# Reshaping a nanobody against a cupin domain

A tryptophan, preceded in the chain by two prolines, marks the site studied here on a cupin type-2 domain-containing protein from Actinomycetes. All structures and effects on binding described below come from a predictive model, not from experiments.

Target sequence: MTLVRNADRRRTETPNGVMTTLATPTQGGTEGIAVWRVDATPGRTGPLHAFDTEQVWTFLDGAVTVDLDGRKMEVGPGDTVVLPPHLPRQLTASDKGFTALVAAHAGCLAYDPDAVVDESKCELAPQGDERIVPPWAQ

Starting nanobody: QVQLVESGGGLVQAGGSLRLSCAASGFTESTSRFAWFRRAPGKEREFVAAIDLNSDNAFYTDSVKGRFTISRDHAKNTVSLQMNSLRPEDTAVYYCATFVADEFKYYWGQGTRVTVSA

Here is the predicted structure of the unmutated complex.
């Protein structure tokens, strides 16, 4: 059993909000699961990106517009959104921001779904390596 | 704009130690974390260690805990990875990286080779 105390949680500040690591391979020693909290800055639109594995977002406070592959949904407290792998998503926080918990696969890779990838050039990374584990999910 | 240069790689026998350094320049206010990654021959790049630039809190992948220590020299804008009790499985090219939050991307150095012989 591993307890992750609130005081020990790692926080990553971004222009779009604060990401708090709750349980990941490097925070609590999970094997297959990553869980983090998002406290979104009011009125901000996050990046358009995709992930190689599914995510579950449960919203606790505030409101958000979720754009999943061009389909927009208004989401509020108590709602849960399931985001399939490889579909582009973009979240726009309401003027009150939002709070959410996210569950994902450990080692989940974020990427830009519009990026052009050339696998034949192994010594060049187009725009750097295009797929990353978000720092809050390590 | 962000530039990272690694040094300190080399050949070492199992059980030995090496210290890697990463000189960094071109930081912005959105630079949040230094990390070391490594890529072993024929394998994917994997996370090794990171240090938060504001708190100096460090964290590690399980296979290096207790053997590797990441640290930062604030005056010189350098990040170091002290690698003790090295094993052949630690053989890899080691990359220094920094995450720039408003760009949602890592910037990478060119890598430094570490070879651990049996």
């Amino acid at each position: 059993m591993t307890l992750v105390r609130n005081a020990d949680r790692r926080r990553t500040e971004t222009p779009n909000g604060v990401m708090t690591t709750l349980a990941t391979p490097t925070q609590g020693g999970t094997e297959g699961i990553a869980v983090w909290r998002v406290d979104a800055t009011p009125g901000r639109t996050g990046p358009l990106h995709a992930f190689d594995t599914e995510q579950v977002w449960t919203f606790l406070d505030g409101a958000v517009t979720v754009d999943l592959d061009g389909r927009k949904m208004e989401v509020g407290p108590g709602d849960t959104v399931v985001l399939p792998p490889h579909l582009p998503r973009q979240l726009t926080a309401s003027d009150k921001g939002f709070t959410a918990l996210v569950a994902a696969h450990a080692g989940c890779l974020a990427y830009d779904p519009d990026a052009v990838v050339d696998e034949s050039k192994c010594e060049l990374a187009p725009q750097g390596d295009e797929r990353i584990v978000p720092p809050w999910a390590q | 704009q962000v530039q990272l240069v690694e040094s300190g790689g080399g050949l070492v026998q199992a059980g030995g130690s090496l210290r890697l350094s990463c000189a960094a320049s071109g930081f912005t206010e959105s630079t949040s974390r230094f990390a070391w990654f490594r890529r072993a021959p024929g394998k994917e790049r994997e996370f090794v260690a990171a240090i938060d630039l504001n708190s100096d809190n460090a964290f590690y992948t399980d296979s290096v805990k207790g053997r590797f220590t990441i640290s930062r020299d604030h005056a010189k804008n350098t990040v170091s990875l002290q690698m003790n009790s090295l094993r052949p499985e630690d053989t890899a090219v080691y990359y220094c990286a920094t995450f720039v939050a408003d760009e949602f991307k890592y910037y990478w150095g060119q890598g430094t080779r570490v070879t651990v012989s049996a």

Residues are numbered sequentially along each chain, not by an antibody scheme. At the start, the nanobody's CDR3 loop sets Phe99 and Phe104 against target Trp136 and Ile132. In CDR1, Arg33 hydrogen-bonds to target Thr12, while Phe59 in CDR2 rests on target Arg10 and Thr26. Every mutation is in the nanobody, and each variant is compared with the working design, the best so far.

## 1. Ser32 to Val, Asn54 to Ser, Ala101 to Ser

This variant is a better predicted binder. Val32 lies against target Thr12 and Thr14, where serine only grazed Thr12, and its branched side chain plausibly suits the threonine methyl groups. Ser54 gains contact with target Glu13, and Ser101 stays on Thr14. The pose shifts, and binder Asp52 now hydrogen-bonds to target Thr12. No mutation can be credited alone, and all three enter the working design.

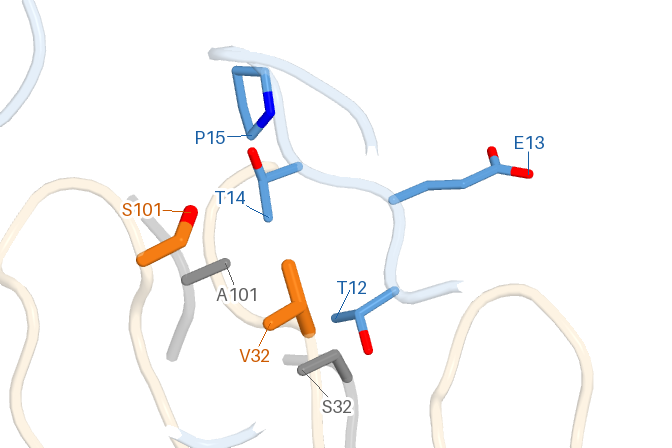
Ala101 to Ser and Ser32 to Val near target Thr12 and Thr14, with old side chains gray, new ones orange and target residues blue. Throughout, dashed lines are the polar contacts of just the one model drawn; the description keeps to bonds found in a majority of the models.

## 2. Asp52 to Ile, Phe104 to Ile

The pair is computed to be strongly unfavorable. Ile104 reaches target Tyr111 but loses the ring's contacts with Ile132, Pro134 and Trp136. Ile52 touches target Arg10, and in the shifted pose neither it nor binder Arg33 hydrogen-bonds to Thr12. Either the lost packing or the lost polar bonds could be responsible.

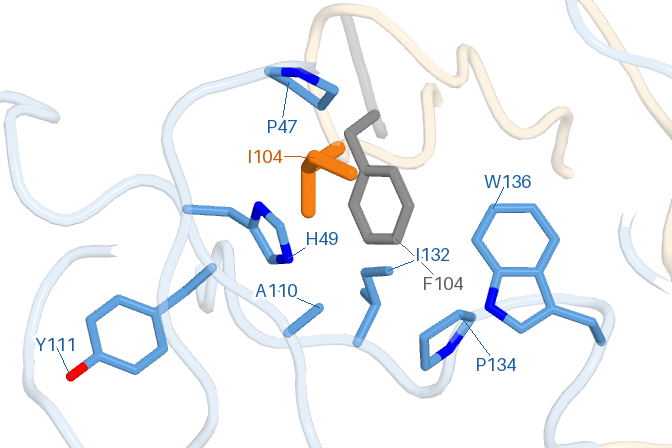
Phe104 to Ile, with target Pro47, His49, Tyr111 and Trp136.

## 3. Asp52 to Glu, Ser55 to Asp, Phe59 to Trp, Phe104 to Asn

By the model, this variant is far less likely to bind. It cannot be placed reliably, so its contacts are unknown. A small polar asparagine may be a poor substitute for Phe104 in the largely nonpolar pocket around target Pro47, His49 and Trp136, though the CDR2 mutations could also contribute.

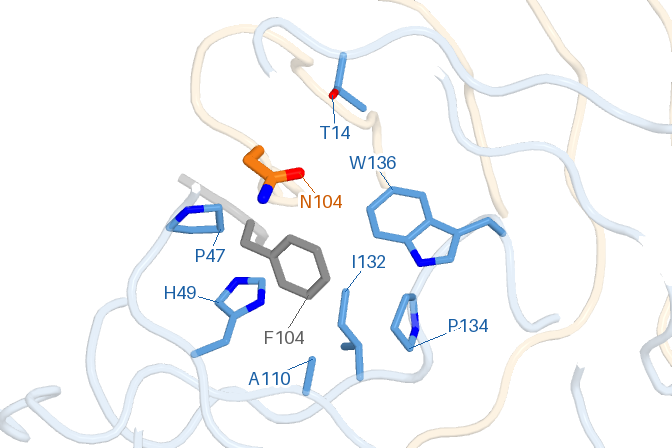
Phe104 to Asn, with target His49, Ile132 and Trp136.

## 4. Ser30 to Glu, Phe99 to Tyr, Phe104 to Trp, Tyr106 to Ser

These mutations rank far lower, and no dependable pose emerges. In the working design, Phe99, Phe104 and Tyr106 all touch target Ile132. Enlarging two of these side chains while removing the third ring may disrupt their joint fit.

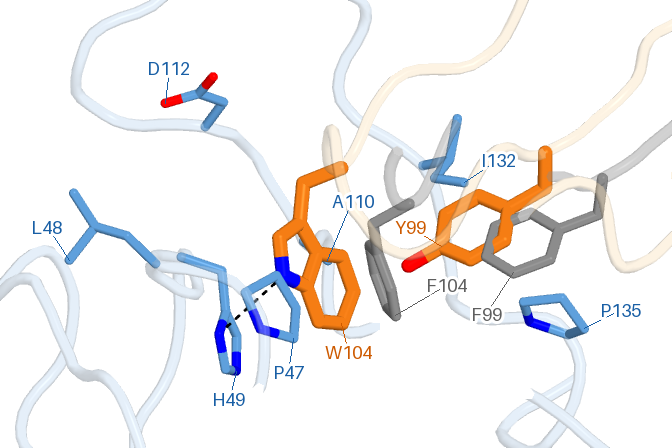
Phe104 to Trp and Phe99 to Tyr, with target His49, Ile132 and Pro135.

## 5. Val32 to Arg, Arg33 to Met

This combination is expected to reduce affinity. Arg32 exchanges valine's packing on target Thr12 and Thr14 for a salt bridge to Glu13. Met33 removes a positive charge near target Arg10 and still touches Pro135, but gives up arginine's hydrogen bonds. As the pose moves, binder Asp52 also lets go of target Thr12. The new salt bridge apparently cannot offset these losses.

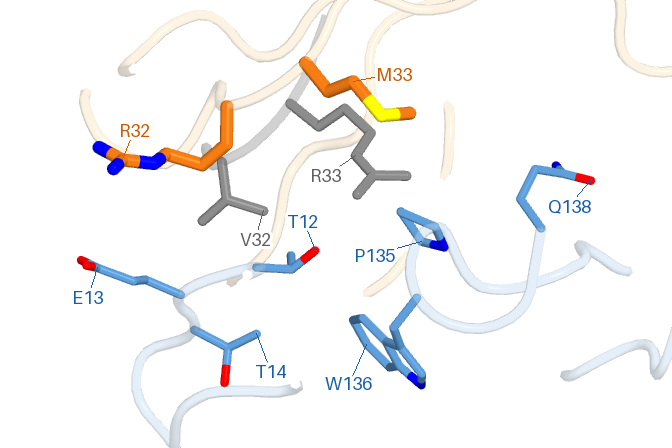
Arg33 to Met and Val32 to Arg, with target Thr12, Glu13 and Pro135.

## 6. Phe99 to Val, Lys105 to Phe

The result is a much poorer predicted binder, with no trustworthy pose. Phe99 had covered target Ile132, Pro135 and Trp136, whereas Lys105 only brushed Ile132. Valine is probably too short to span that surface, although the new ring at 105 may share the blame.

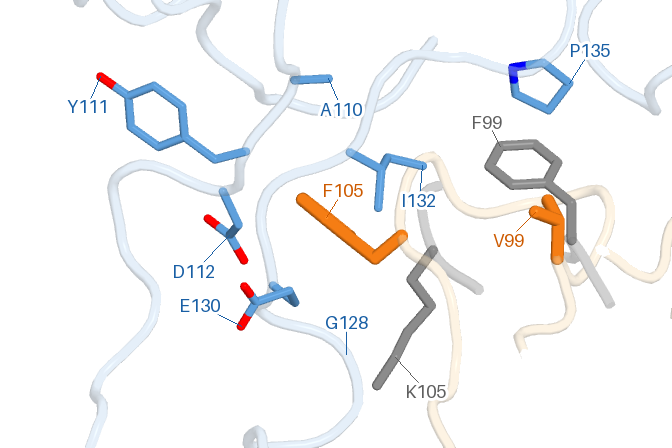
Phe99 to Val and Lys105 to Phe, with target Ala110, Ile132 and Pro135.

## 7. Ser54 to Trp, Phe59 to Glu, Tyr106 to Met

The model ranks this variant far lower. Its new contacts look attractive: Trp54 spreads from target Glu13 to Pro15, Glu59 forms a salt bridge with Arg10, and Met106 keeps Ile132 while bonding backbone to backbone with Asp129. However, the pose shifts, Phe59's packing on target Thr26 and Gln138 disappears, and binder Arg33 loses its hydrogen bonds. Those losses may outweigh the gains.

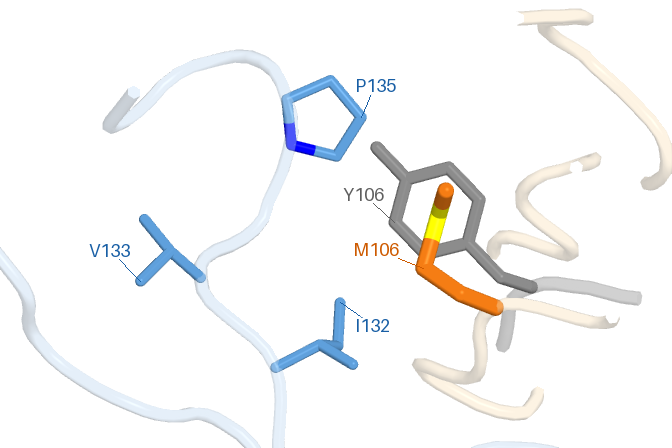
Tyr106 to Met, with target Ile132, Val133 and Pro135.

## 8. Ser30 to Gly, Phe104 to Met

Together these are expected to reduce affinity sharply. Met104 retains target Pro47, His49, Pro134 and Trp136 but not Ala110 or Ile132, and binder Asp52 loses its bond to target Thr12. Position 30 skims target Pro15 either way, yet glycine could loosen CDR1. The two effects cannot be separated here.

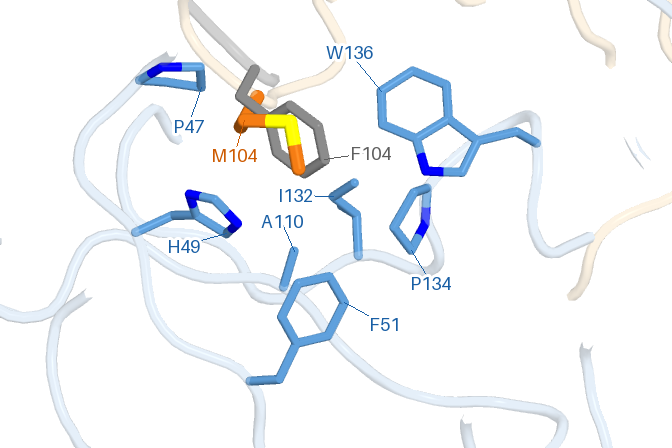
Phe104 to Met, with target His49, Ala110, Ile132 and Trp136.

## 9. Ser30 to Gly, Ser54 to Gly, Ser55 to Arg, Ser101 to Thr

This set is computed to be unfavorable. Neither glycine holds a steady contact, so the packing of Ser54 on target Glu13 is gone, while Arg55 and Thr101 add nothing new. Binder Val32 and Asp52 also lose their hold on the target's Thr12 strand, perhaps because the glycines make their loops more flexible.

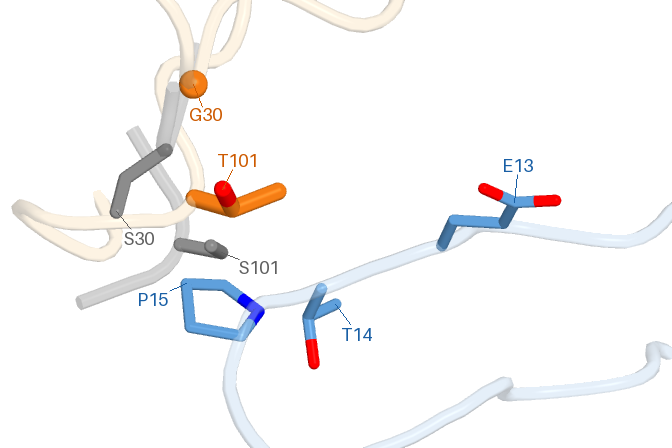
Ser101 to Thr and Ser30 to Gly, with target Glu13, Thr14 and Pro15.

## 10. Thr31 to Ser, Arg33 to Ala, Ser55 to Asn, Phe104 to Met

By the model, this variant is more likely to bind. Ala33 gives up arginine's hydrogen bonds but still touches target Pro135, with no like charge beside Arg10. Asn55 hydrogen-bonds to the backbone of target Arg11, which serine hardly reached. Met104 trades target Ala110 and Ile132 for Phe51, and position 31 still has no steady contact. Elsewhere, binder Phe59 and Phe99 gain target Pro135 and Pro134 respectively, and binder Asp102 bonds to Asn16.

Met104 also appears in variant 8, so its companions seem to matter. A small, neutral residue at 33 may relieve repulsion and let the neighboring rings settle closer. All four mutations join the working design.

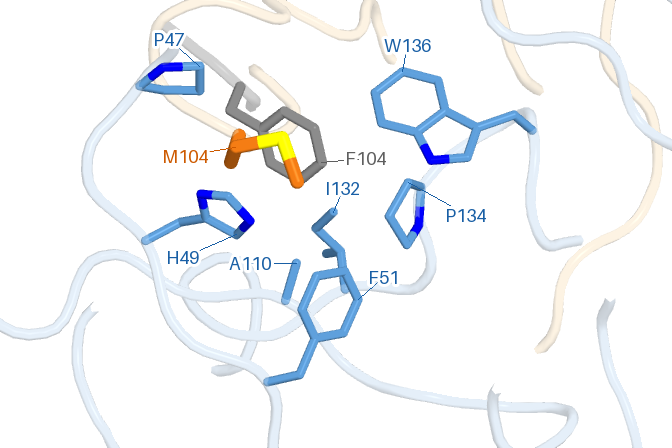
Phe104 to Met, with target Pro47, His49, Phe51 and Trp136.

## 11. Ser30 to Tyr, Ala33 to Ile, Asp52 to Trp, Phe59 to Trp

These larger side chains make a far poorer predicted binder. Tyr30 engages target Pro15 and Arg44, Ile33 stays on Pro135, and Trp52 adds Arg10 while still bonding to Thr12. Trp59, however, loses target Pro135 and Gln138, and the hydrogen bonds from binder Asn55 and Asp102 vanish. The combined bulk may prevent a close fit.

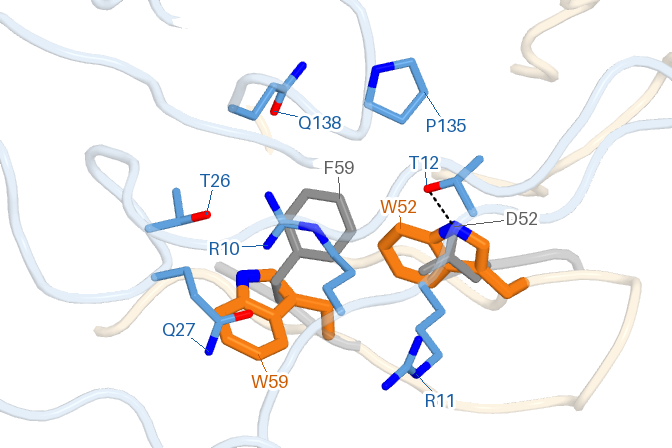
Phe59 to Trp and Asp52 to Trp, with target Arg10, Thr12, Thr26 and Gln138.

## 12. Glu29 to Asp, Asp52 to Asn, Tyr106 to Lys

This variant ranks far below the working design, and its placement is uncertain. Previously Glu29 touched target Pro15, Asp52 bonded to Thr12, and Tyr106 lay on Ile132. Putting a charged lysine by that isoleucine is the most drastic chemical change, but without a pose the cause stays open.

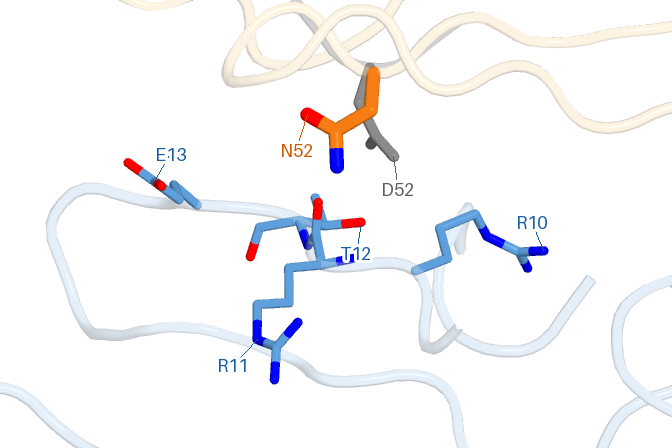
Asp52 to Asn, with the variant laid onto the working design's pose beside target Arg10 and Thr12.

## 13. Asp52 to Trp, Phe59 to Asp, Asp102 to Met

Binding becomes much less likely, according to the model, which finds no convincing pose. Aspartate might complement target Arg10, but it is unlikely to replace Phe59's packing across Thr26, Pro135 and Gln138. The side chains that bonded to target Thr12 and Asn16 are replaced as well.

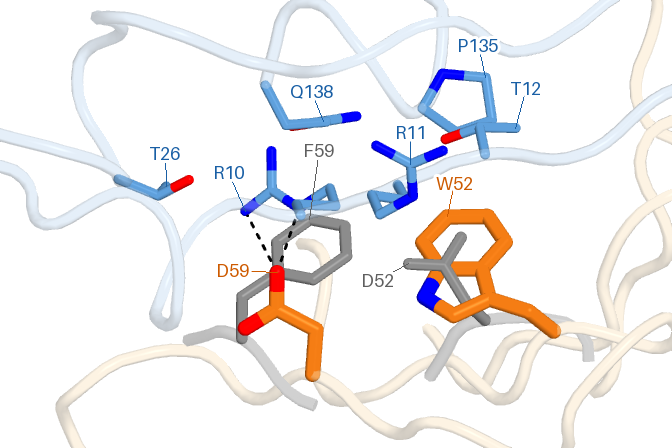
Asp52 to Trp and Phe59 to Asp, with target Arg10, Thr12, Thr26 and Pro135.

## 14. Asp52 to Tyr, Phe59 to His, Asp102 to Ile, Tyr106 to Val

The computed effect is strongly unfavorable, with no reliable structure to inspect. Isoleucine cannot reproduce Asp102's side-chain bonding to target Asn16, and histidine and valine offer less nonpolar surface than the rings they replace. Any of these changes, or the bulk at 52, could matter.

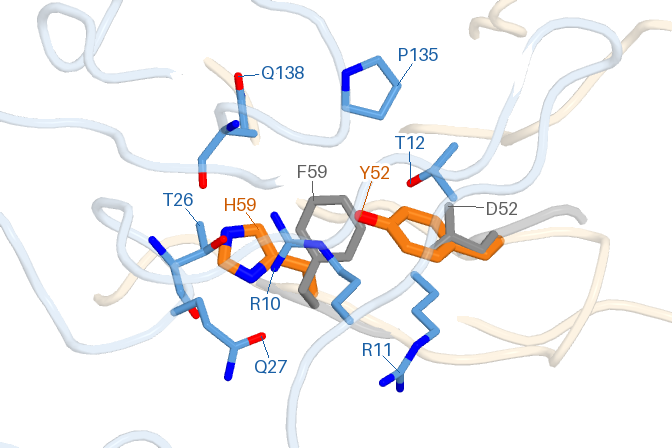
Asp52 to Tyr and Phe59 to His, with the variant laid onto the working design's pose beside target Arg10, Thr12 and Thr26.

## 15. Asp52 to Ile, Ala58 to Pro

This pair is expected to enhance affinity. Ile52 gives up the hydrogen bond to target Thr12 but keeps packing there and adds Arg10, plausibly using the nonpolar parts of both. Position 58 has no steady contact before or after, though proline may stiffen the loop. Ile52 also appears in variant 2, alongside Arg33 and Ile104, so its value may depend on its surroundings. Both mutations are kept.

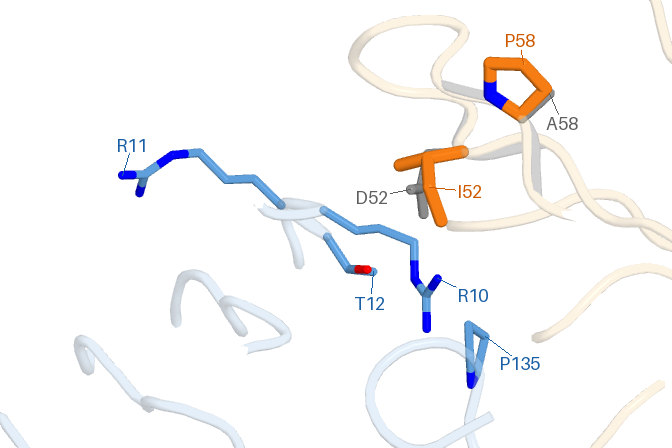
Asp52 to Ile and Ala58 to Pro, with target Arg10, Arg11, Thr12 and Pro135.

## What the target wants from a binder

The best design is variant 15, which also carries the mutations of variants 1 and 10 and is a far better predicted binder than the starting nanobody.

Final sequence: QVQLVESGGGLVQAGGSLRLSCAASGFTESSVAFAWFRRAPGKEREFVAAIILSNDNPFYTDSVKGRFTISRDHAKNTVSLQMNSLRPEDTAVYYCATFVSDEMKYYWGQGTRVTVSA

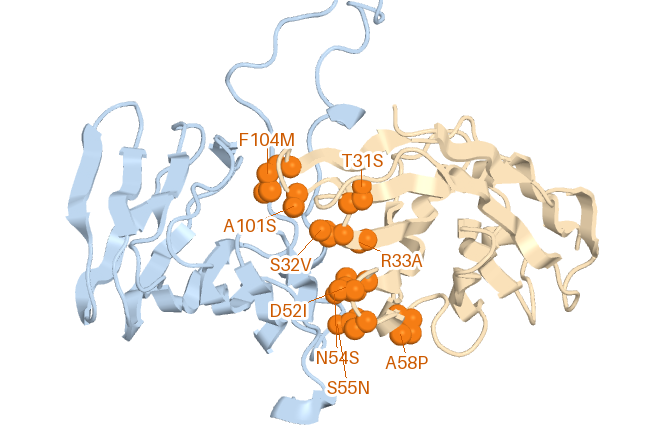
The final complex, with the target pale blue, the binder pale orange and side chains that differ from the start as orange spheres.

The predictions favor nonpolar cover over the target's stretch from Ile132 to Trp136. Binder Phe59, Phe99 and Tyr106 supply rings, and every variant replacing one ranks far lower, though always with other mutations present. Position 104 suits phenylalanine or, in the final setting, methionine. In the framework, Phe47 rests on target Thr26 and Gln138, and Arg45 pairs with Asp129.

Along the target's stretch from Arg10 to Asn16, the favored design uses compact hydrophobic side chains at binder positions 32 and 52, serines at 54 and 101, and hydrogen bonds from Asn55 and Asp102. A small, uncharged residue at 33 sits against target Pro135.

The predictions argue against glycines in the contacting CDR1 and CDR2 loops, several bulky residues introduced together, and salt bridges gained at the cost of existing packing. Since no mutation is tested alone, these preferences apply to combinations.